# Fitting a helical minibinder to the copper chaperone PCu(A)C

The starting design is a 67-residue, three-helix minibinder lying across the strands and adjoining loops of the copper chaperone PCu(A)C from Dissulfurispira thermophila. All structures and outcomes here are computed, not measured.

Target sequence: MRLRILLIIMAVTVANCVQKPPDIQISDAVTVASPIMHGVVSVFMRISNNGGRDMLVGASTDIDGSVVELHDVKDGKMVKVKGIKIPSHDKIEMIPGGMHIMIFKMPDEIKDGFEFTLYLHFERYGKKAVKLKVVKG

Starting design: DIEELKKEAKKRLRRFFSDYEGDPEMEKLIEEAAERGVEELKRRGLMDLSIEDKVKIAVVMAMPGAV

Predicted starting complex, target first:
């Protein structure tokens, strides 16, 4: 009995380990600086996952002091979210009026063409770097 | 009326950013956005629109990338 229980526990553990890894690609990224809220940038993108499920749990930048938040919009209100589910073999569209990334405490005088790196923090995939170029909104 | 426009713009922005209620940095951003939003509407030649439309545009300018 104890040996059979150990084999079942090992089989369950192995089954969890064979869960396909996530396979994350970023495309169609648009980065816009607010013309009236200085130091604020909005980021929109497509997140494609060709592997197992994942979750975007945060982000950071290479700009010291910047603060990155994950947002959704519900009932005309911006809602800060702790994570965004990335289903297996599916994609998430971050578009205006919906899910987006907001960055605060960017330089006050962001010019058109300002470049920075966004690091997306996925629960399983890990960090993914995305190089971005700002357009003025 | 410019002061009414600023007042309504700030009201809408505070509602939009309601998760930041009480945050002095966000309140400063909202105050400055209302001022800059009026100047930007003037620059774009949009002051003849209804107050409702001007406020909607100001919110979009605070959160660009709708286009």

On the binder's first helix, Phe16 makes a backbone hydrogen bond with target Met78, and in the following loop Tyr20 hydrogen-bonds to target Glu69 and His71. From the second helix, Glu25 and Met26 meet target Lys105 and Phe104, while Ala33 and Arg36 rest against the target loop running from Ser34 to His38. Binder Met61 and Ala62 hold the same loop from the third helix, and Met63, in the tail, lies on target Met78 and Met102.

Each round swaps binder residues in the best design so far, called the reference.

## Round 1: I30M, E32D, M63F

With I30M, E32D and M63F, the design comes out behind in the prediction. Binder positions 30 and 32 hardly engage the target before or after. Phe63 keeps target Met102 but trades Met78 for Val40 and Phe104, while binder Tyr20 and Met26 lose their hold on that phenylalanine. The new ring may crowd them out, though its effect is not isolated.

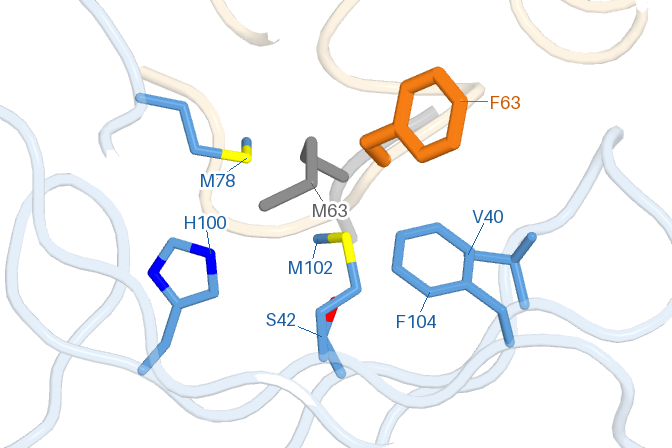
M63F near target Val40, Met102 and Phe104, with the old side chain gray, the new one orange and target residues blue. These views use one predicted model apiece and draw its polar contacts as dashes; the description keeps to bonds found in a majority of the models.

## Round 2: M26L, R36E, P64G

Combining M26L, R36E and P64G brings a large predicted loss. In the reference, binder Met26 covers target Phe104, Arg36 hydrogen-bonds to target His38, and Pro64 sits on target Val32 and Ser34. The variant cannot be placed reliably, so we cannot tell which change matters most.

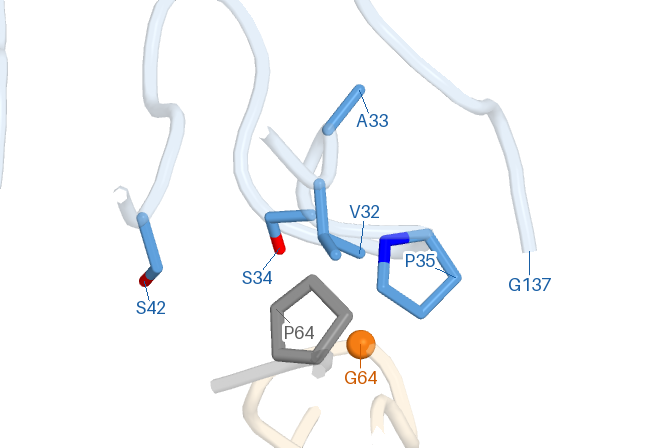
P64G beside target Val32 and Ser34.

## Round 3: R44G

R44G alone is predicted to bind much worse. Binder Arg44 only grazes target Pro35 and Gly137, and glycine makes no lasting contact. Elsewhere, binder Glu25 loses its salt bridge to target Lys105, and binder Met61 leaves target Pro35. Glycine may loosen the second helix, but the local contacts do not explain so large a drop.

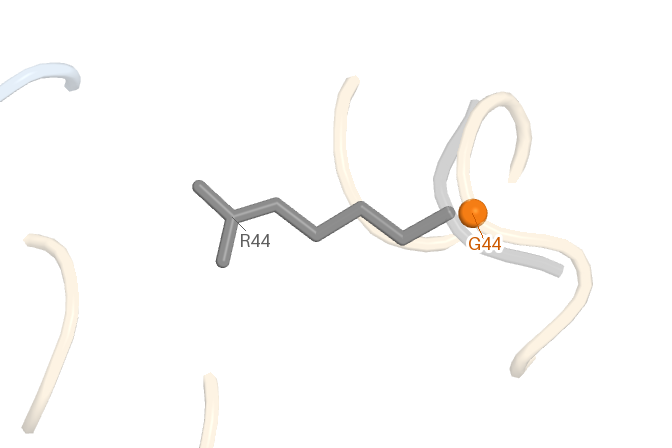
R44G, with the old binder superimposed on the new pose.

## Round 4: L29R

L29R falls far behind in the prediction. Binder Leu29, on the second helix, lightly touches target Met37, His38, Val40 and Phe104, whereas the arginine variant has no dependable placement. A long, charged side chain probably suits this mostly nonpolar patch poorly.

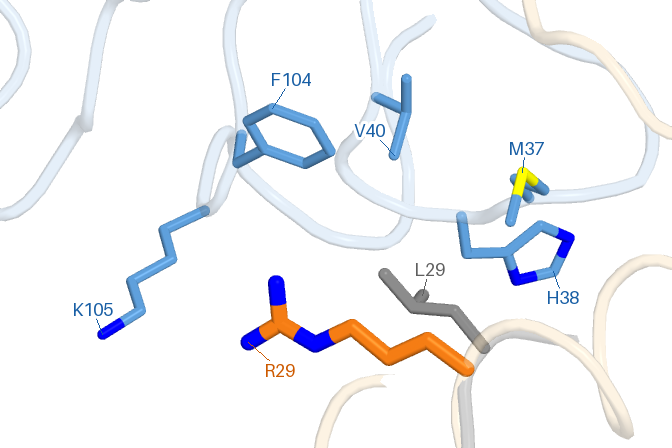
L29R overlaid on the earlier design's pose, near target Met37, Val40 and Phe104.

## Round 5: L29V

With L29V, the modelled interface deteriorates sharply, and the binder's position is again uncertain. Being nonpolar is evidently not enough opposite target Met37, Val40 and Phe104. Valine is shorter than leucine and less comfortable in a helix, so either reach or helix stability could be responsible.

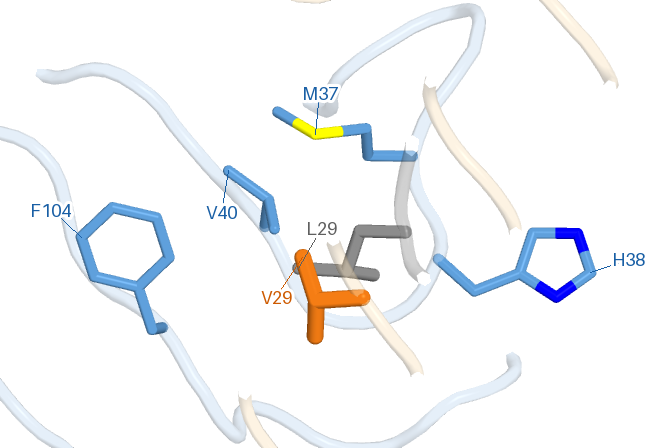
L29V facing target Met37, His38, Val40 and Phe104.

## Round 6: A62M

The A62M swap gives a large predicted loss. Binder Ala62 nestles against target Ile36 and Met37 while its backbone bonds to target Ser34. No convincing arrangement emerges with methionine, which suggests that this close approach leaves little room for a longer side chain.

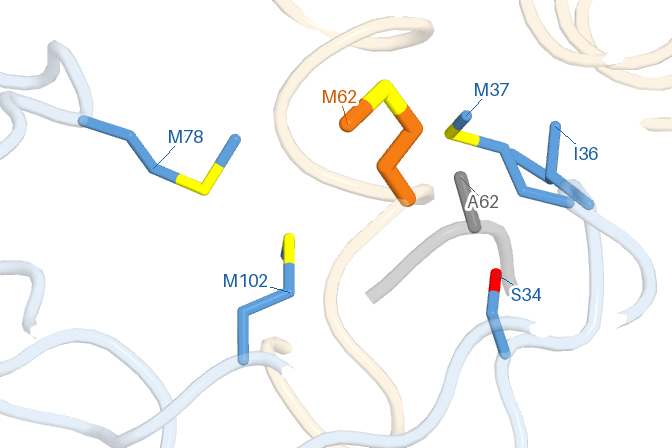
A62M next to target Ser34, Ile36 and Met37.

## Round 7: F16Y, D19E, A58V

Together, F16Y, D19E and A58V come out ahead in the prediction, and all three enter the reference. Binder Tyr16 gives up target Gly76 but keeps the packing on Lys77 and Met78 and the backbone bond. Glu19 settles against target Val79, which the shorter aspartate only brushed. Val58, like the alanine, scarcely meets target Ile36, and binder Met63 slips off target Met78. The extra reach at position 19 is a plausible cause, but no single swap can take the credit.

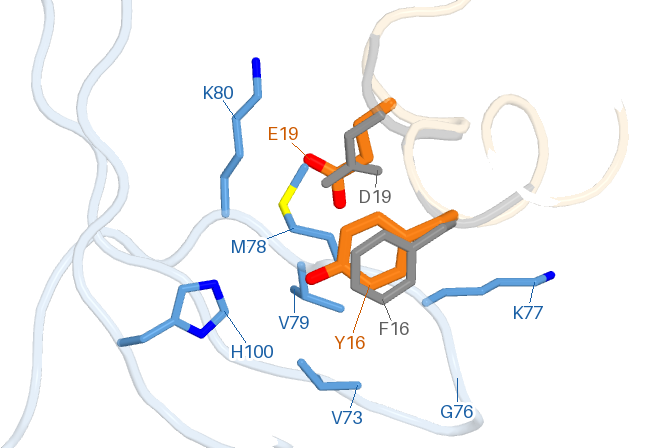
F16Y and D19E along target Lys77, Met78, Val79 and Lys80.

## Round 8: R15F, E19L, M61R

The variant carrying R15F, E19L and M61R is predicted to bind worse. Binder Phe15 leans on target Lys77 as the arginine did, and Leu19 touches target Met78 as well as Val79. Arg61 keeps the methionine's contacts and adds a hydrogen bond to the backbone of target Gly137. Although binder Tyr20 comes away from target Lys80, contacts are mostly gained, so they do not readily explain the result.

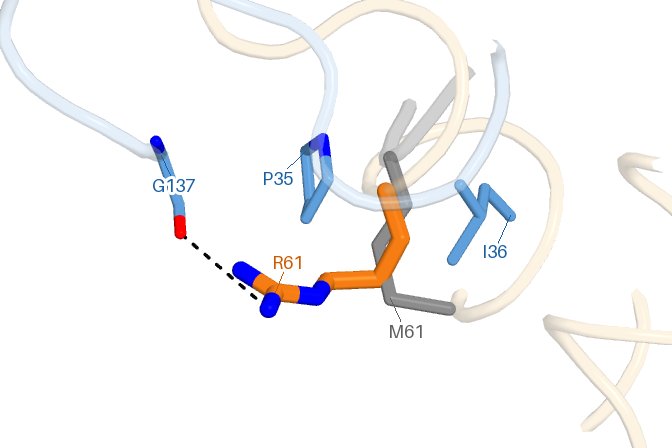
M61R near target Pro35, Ile36 and Gly137.

## Round 9: M63D

M63D produces a large predicted gain and is carried forward. By now, binder Met63 merely skims target Met37. Aspartate instead hydrogen-bonds to target Ser42 and His100 and rests against His100 and Met102, while binder Pro64 picks up target Phe44. This swap stands alone, so the gain belongs to it. The likely reason is that a short carboxylate satisfies polar groups on the target's strands that methionine left unused.

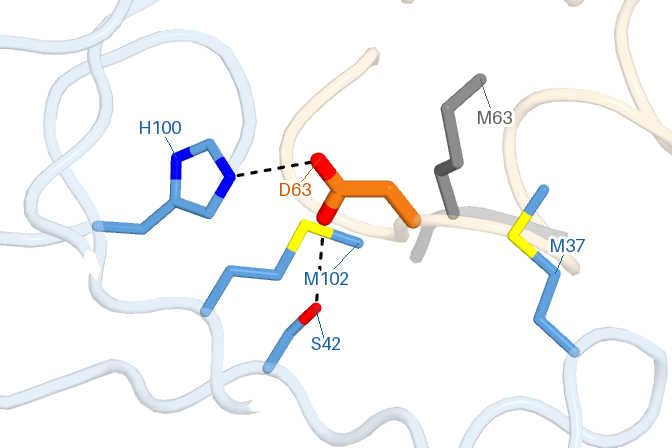
M63D with target Met37, Ser42, His100 and Met102.

## Round 10: E32H, R36E, D63N

The modelled interface deteriorates with E32H, R36E and D63N. Binder Glu36 loses the arginine's hydrogen bond to target His38, although binder His32 supplies a new one. Asn63 still bonds to target Ser42 but no longer to His100. That fits a preference for the carboxylate, though the helix swaps may share the blame.

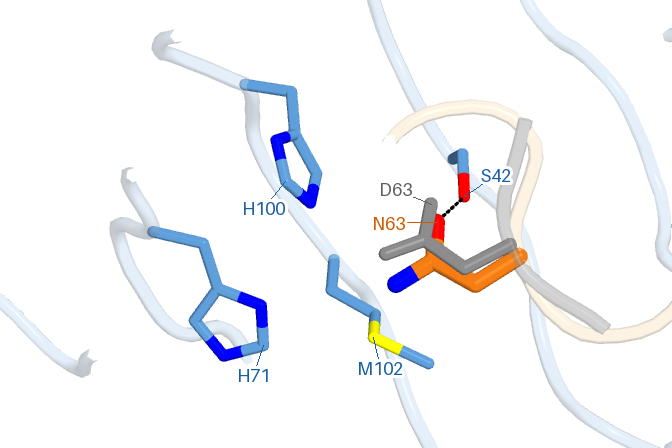
D63N beside target Ser42, His100 and Met102.

## Round 11: R15H, L29D, R44Y

R15H, L29D and R44Y add up to a predicted loss. Binder His15 stays on target Lys77. In the current reference, Leu29 is well seated on target Met37, Val40 and Phe104, and aspartate abandons nearly all of that, as one might expect of a charge facing a greasy surface. Tyr44 also lacks the hydrogen bond that binder Arg44 now makes to the backbone of target Gly137. Either loss could matter.

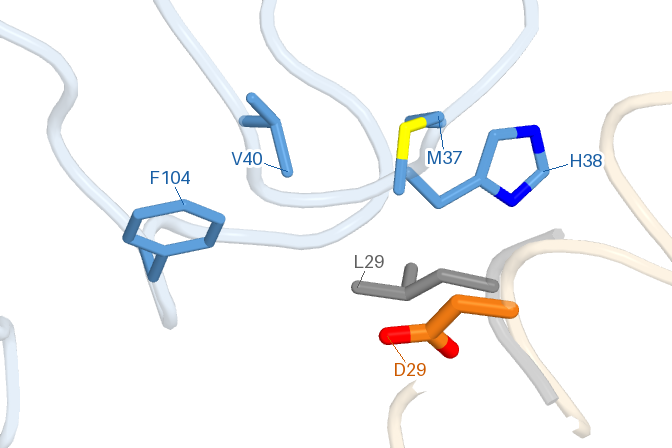
L29D opposite target Met37, Val40 and Phe104.

## Round 12: Y16F, R44L, D63T

Y16F, R44L and D63T leave the design far behind in the prediction. Binder Phe16 preserves the tyrosine's contacts and regains target Gly76, making it the least likely culprit. Leu44 cannot replace the arginine's bond to target Gly137, and Thr63 bonds to neither Ser42 nor His100 of the target. Those missing polar contacts are the more probable cause.

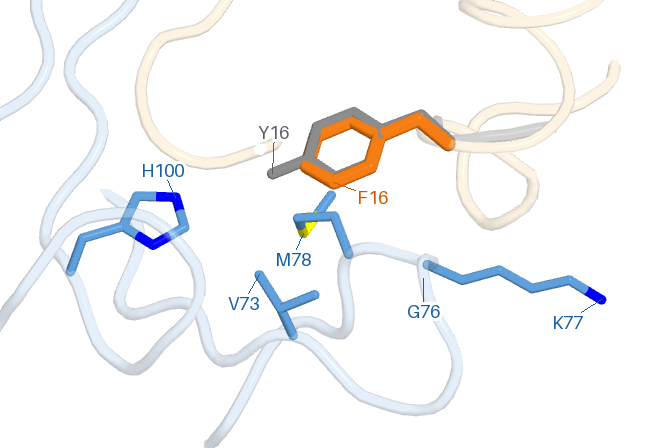
Y16F among target Val73, Gly76, Lys77 and Met78.

## Round 13: Y16P

Y16P is predicted to bind far worse. Proline still touches target Met78 but loses Val73 and Lys77, along with the backbone bond to Met78. It has no amide hydrogen and constrains the chain, so it probably distorts the end of the first helix. Consistent with this, binder Glu19 leaves target Val79 and approaches the like-charged target Glu69, and binder Tyr20 loses its bond to target His71.

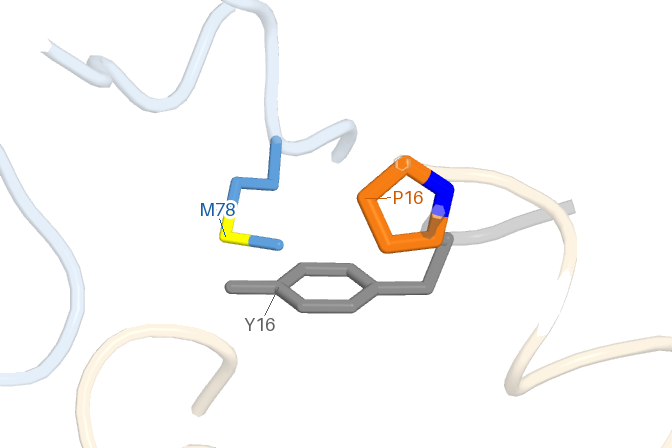
Y16P by target Met78, with the old binder superimposed on the new pose.

## Round 14: F17L, A33F, M61I

The swaps F17L, A33F and M61I cause a large predicted loss, with no trustworthy pose. The original residues all meet one target loop: Phe17 at Met37, Ala33 at Ile36 and Met37, and Met61 at Ser34 through Ile36. A bulky ring in place of the alanine could well clash, but the effects cannot be separated.

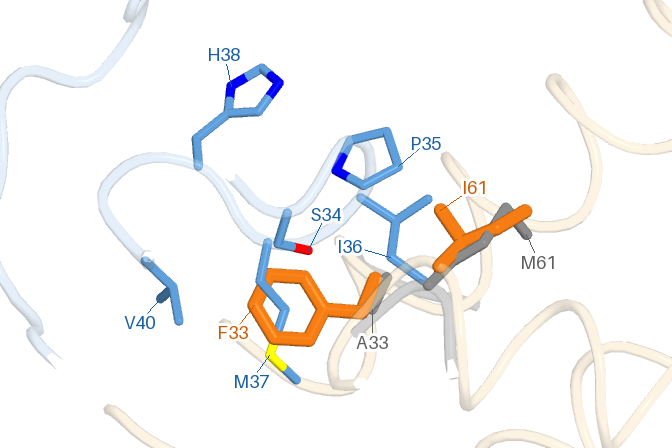
M61I and A33F overlaid on the earlier design's pose, around target Pro35, Ile36 and Met37.

## Round 15: E25D, E32D, M61F

With E25D, E32D and M61F, the prediction is about level, and the reference stays. Binder Asp25 loses the salt bridge to target Lys105, Asp32 remains peripheral, and Phe61 reproduces the methionine's contacts with target Ser34, Pro35 and Ile36. Unless opposing effects cancel, the bridge contributes little and position 61 accepts a ring.

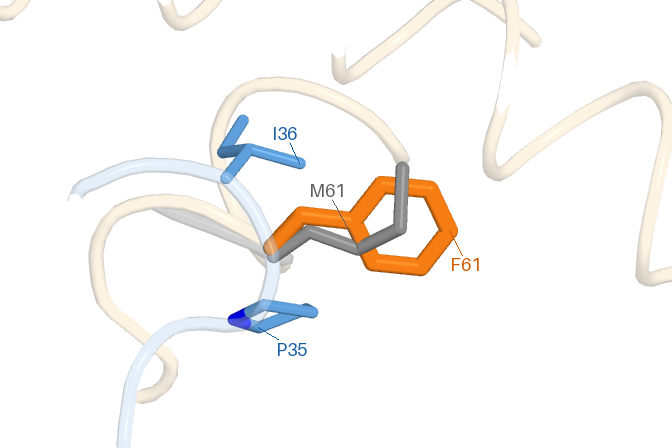
M61F against target Pro35 and Ile36.

## Round 16: E25F

E25F leaves predicted binding essentially unchanged and is not kept. The ring replaces the salt bridge with packing against target Phe104 and Lys105. Taken with the aspartate variant, this suggests that binder position 25 is a tolerant site.

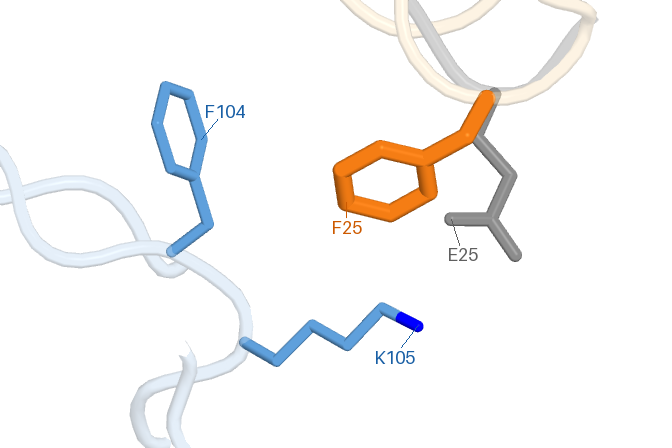
E25F alongside target Phe104 and Lys105.

## The final design

The best design is the reference from round 9, carrying F16Y, D19E, A58V and M63D. It is predicted to bind far better than the start, and its interface is modelled with confidence.

Final sequence: DIEELKKEAKKRLRRYFSEYEGDPEMEKLIEEAAERGVEELKRRGLMDLSIEDKVKIVVVMADPGAV

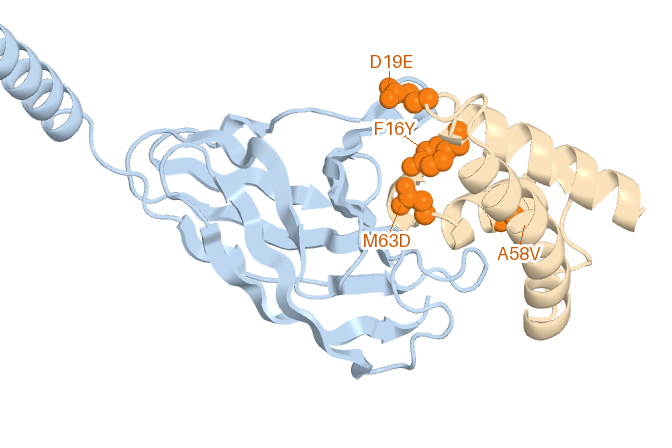
The whole final complex, with the target pale blue, the binder pale orange and side chains that differ from the start as orange spheres.

## What this target wants

The predictions most clearly favor aspartate at binder position 63, bonding to target Ser42 and His100. They also favor leucine at 29 against target Met37, Val40 and Phe104, a small residue at 62 beside target Ile36, and arginine at 44 near target Gly137. Position 16 appears to need an aromatic residue whose backbone can pair with target Met78.

Support for binder Glu19, Ala33 and Arg36 is weaker because it comes from combined swaps, and Tyr20, despite its bonds to target Glu69 and His71, is never varied. Positions 25 and 61 seem to allow some freedom.

The predictions argue against proline at 16, charge or valine at 29, glycine at 44 and bulk at 62. Overall, they favor a binder that keeps its close nonpolar fit while offering a well-placed carboxylate to the polar groups on the target's strands.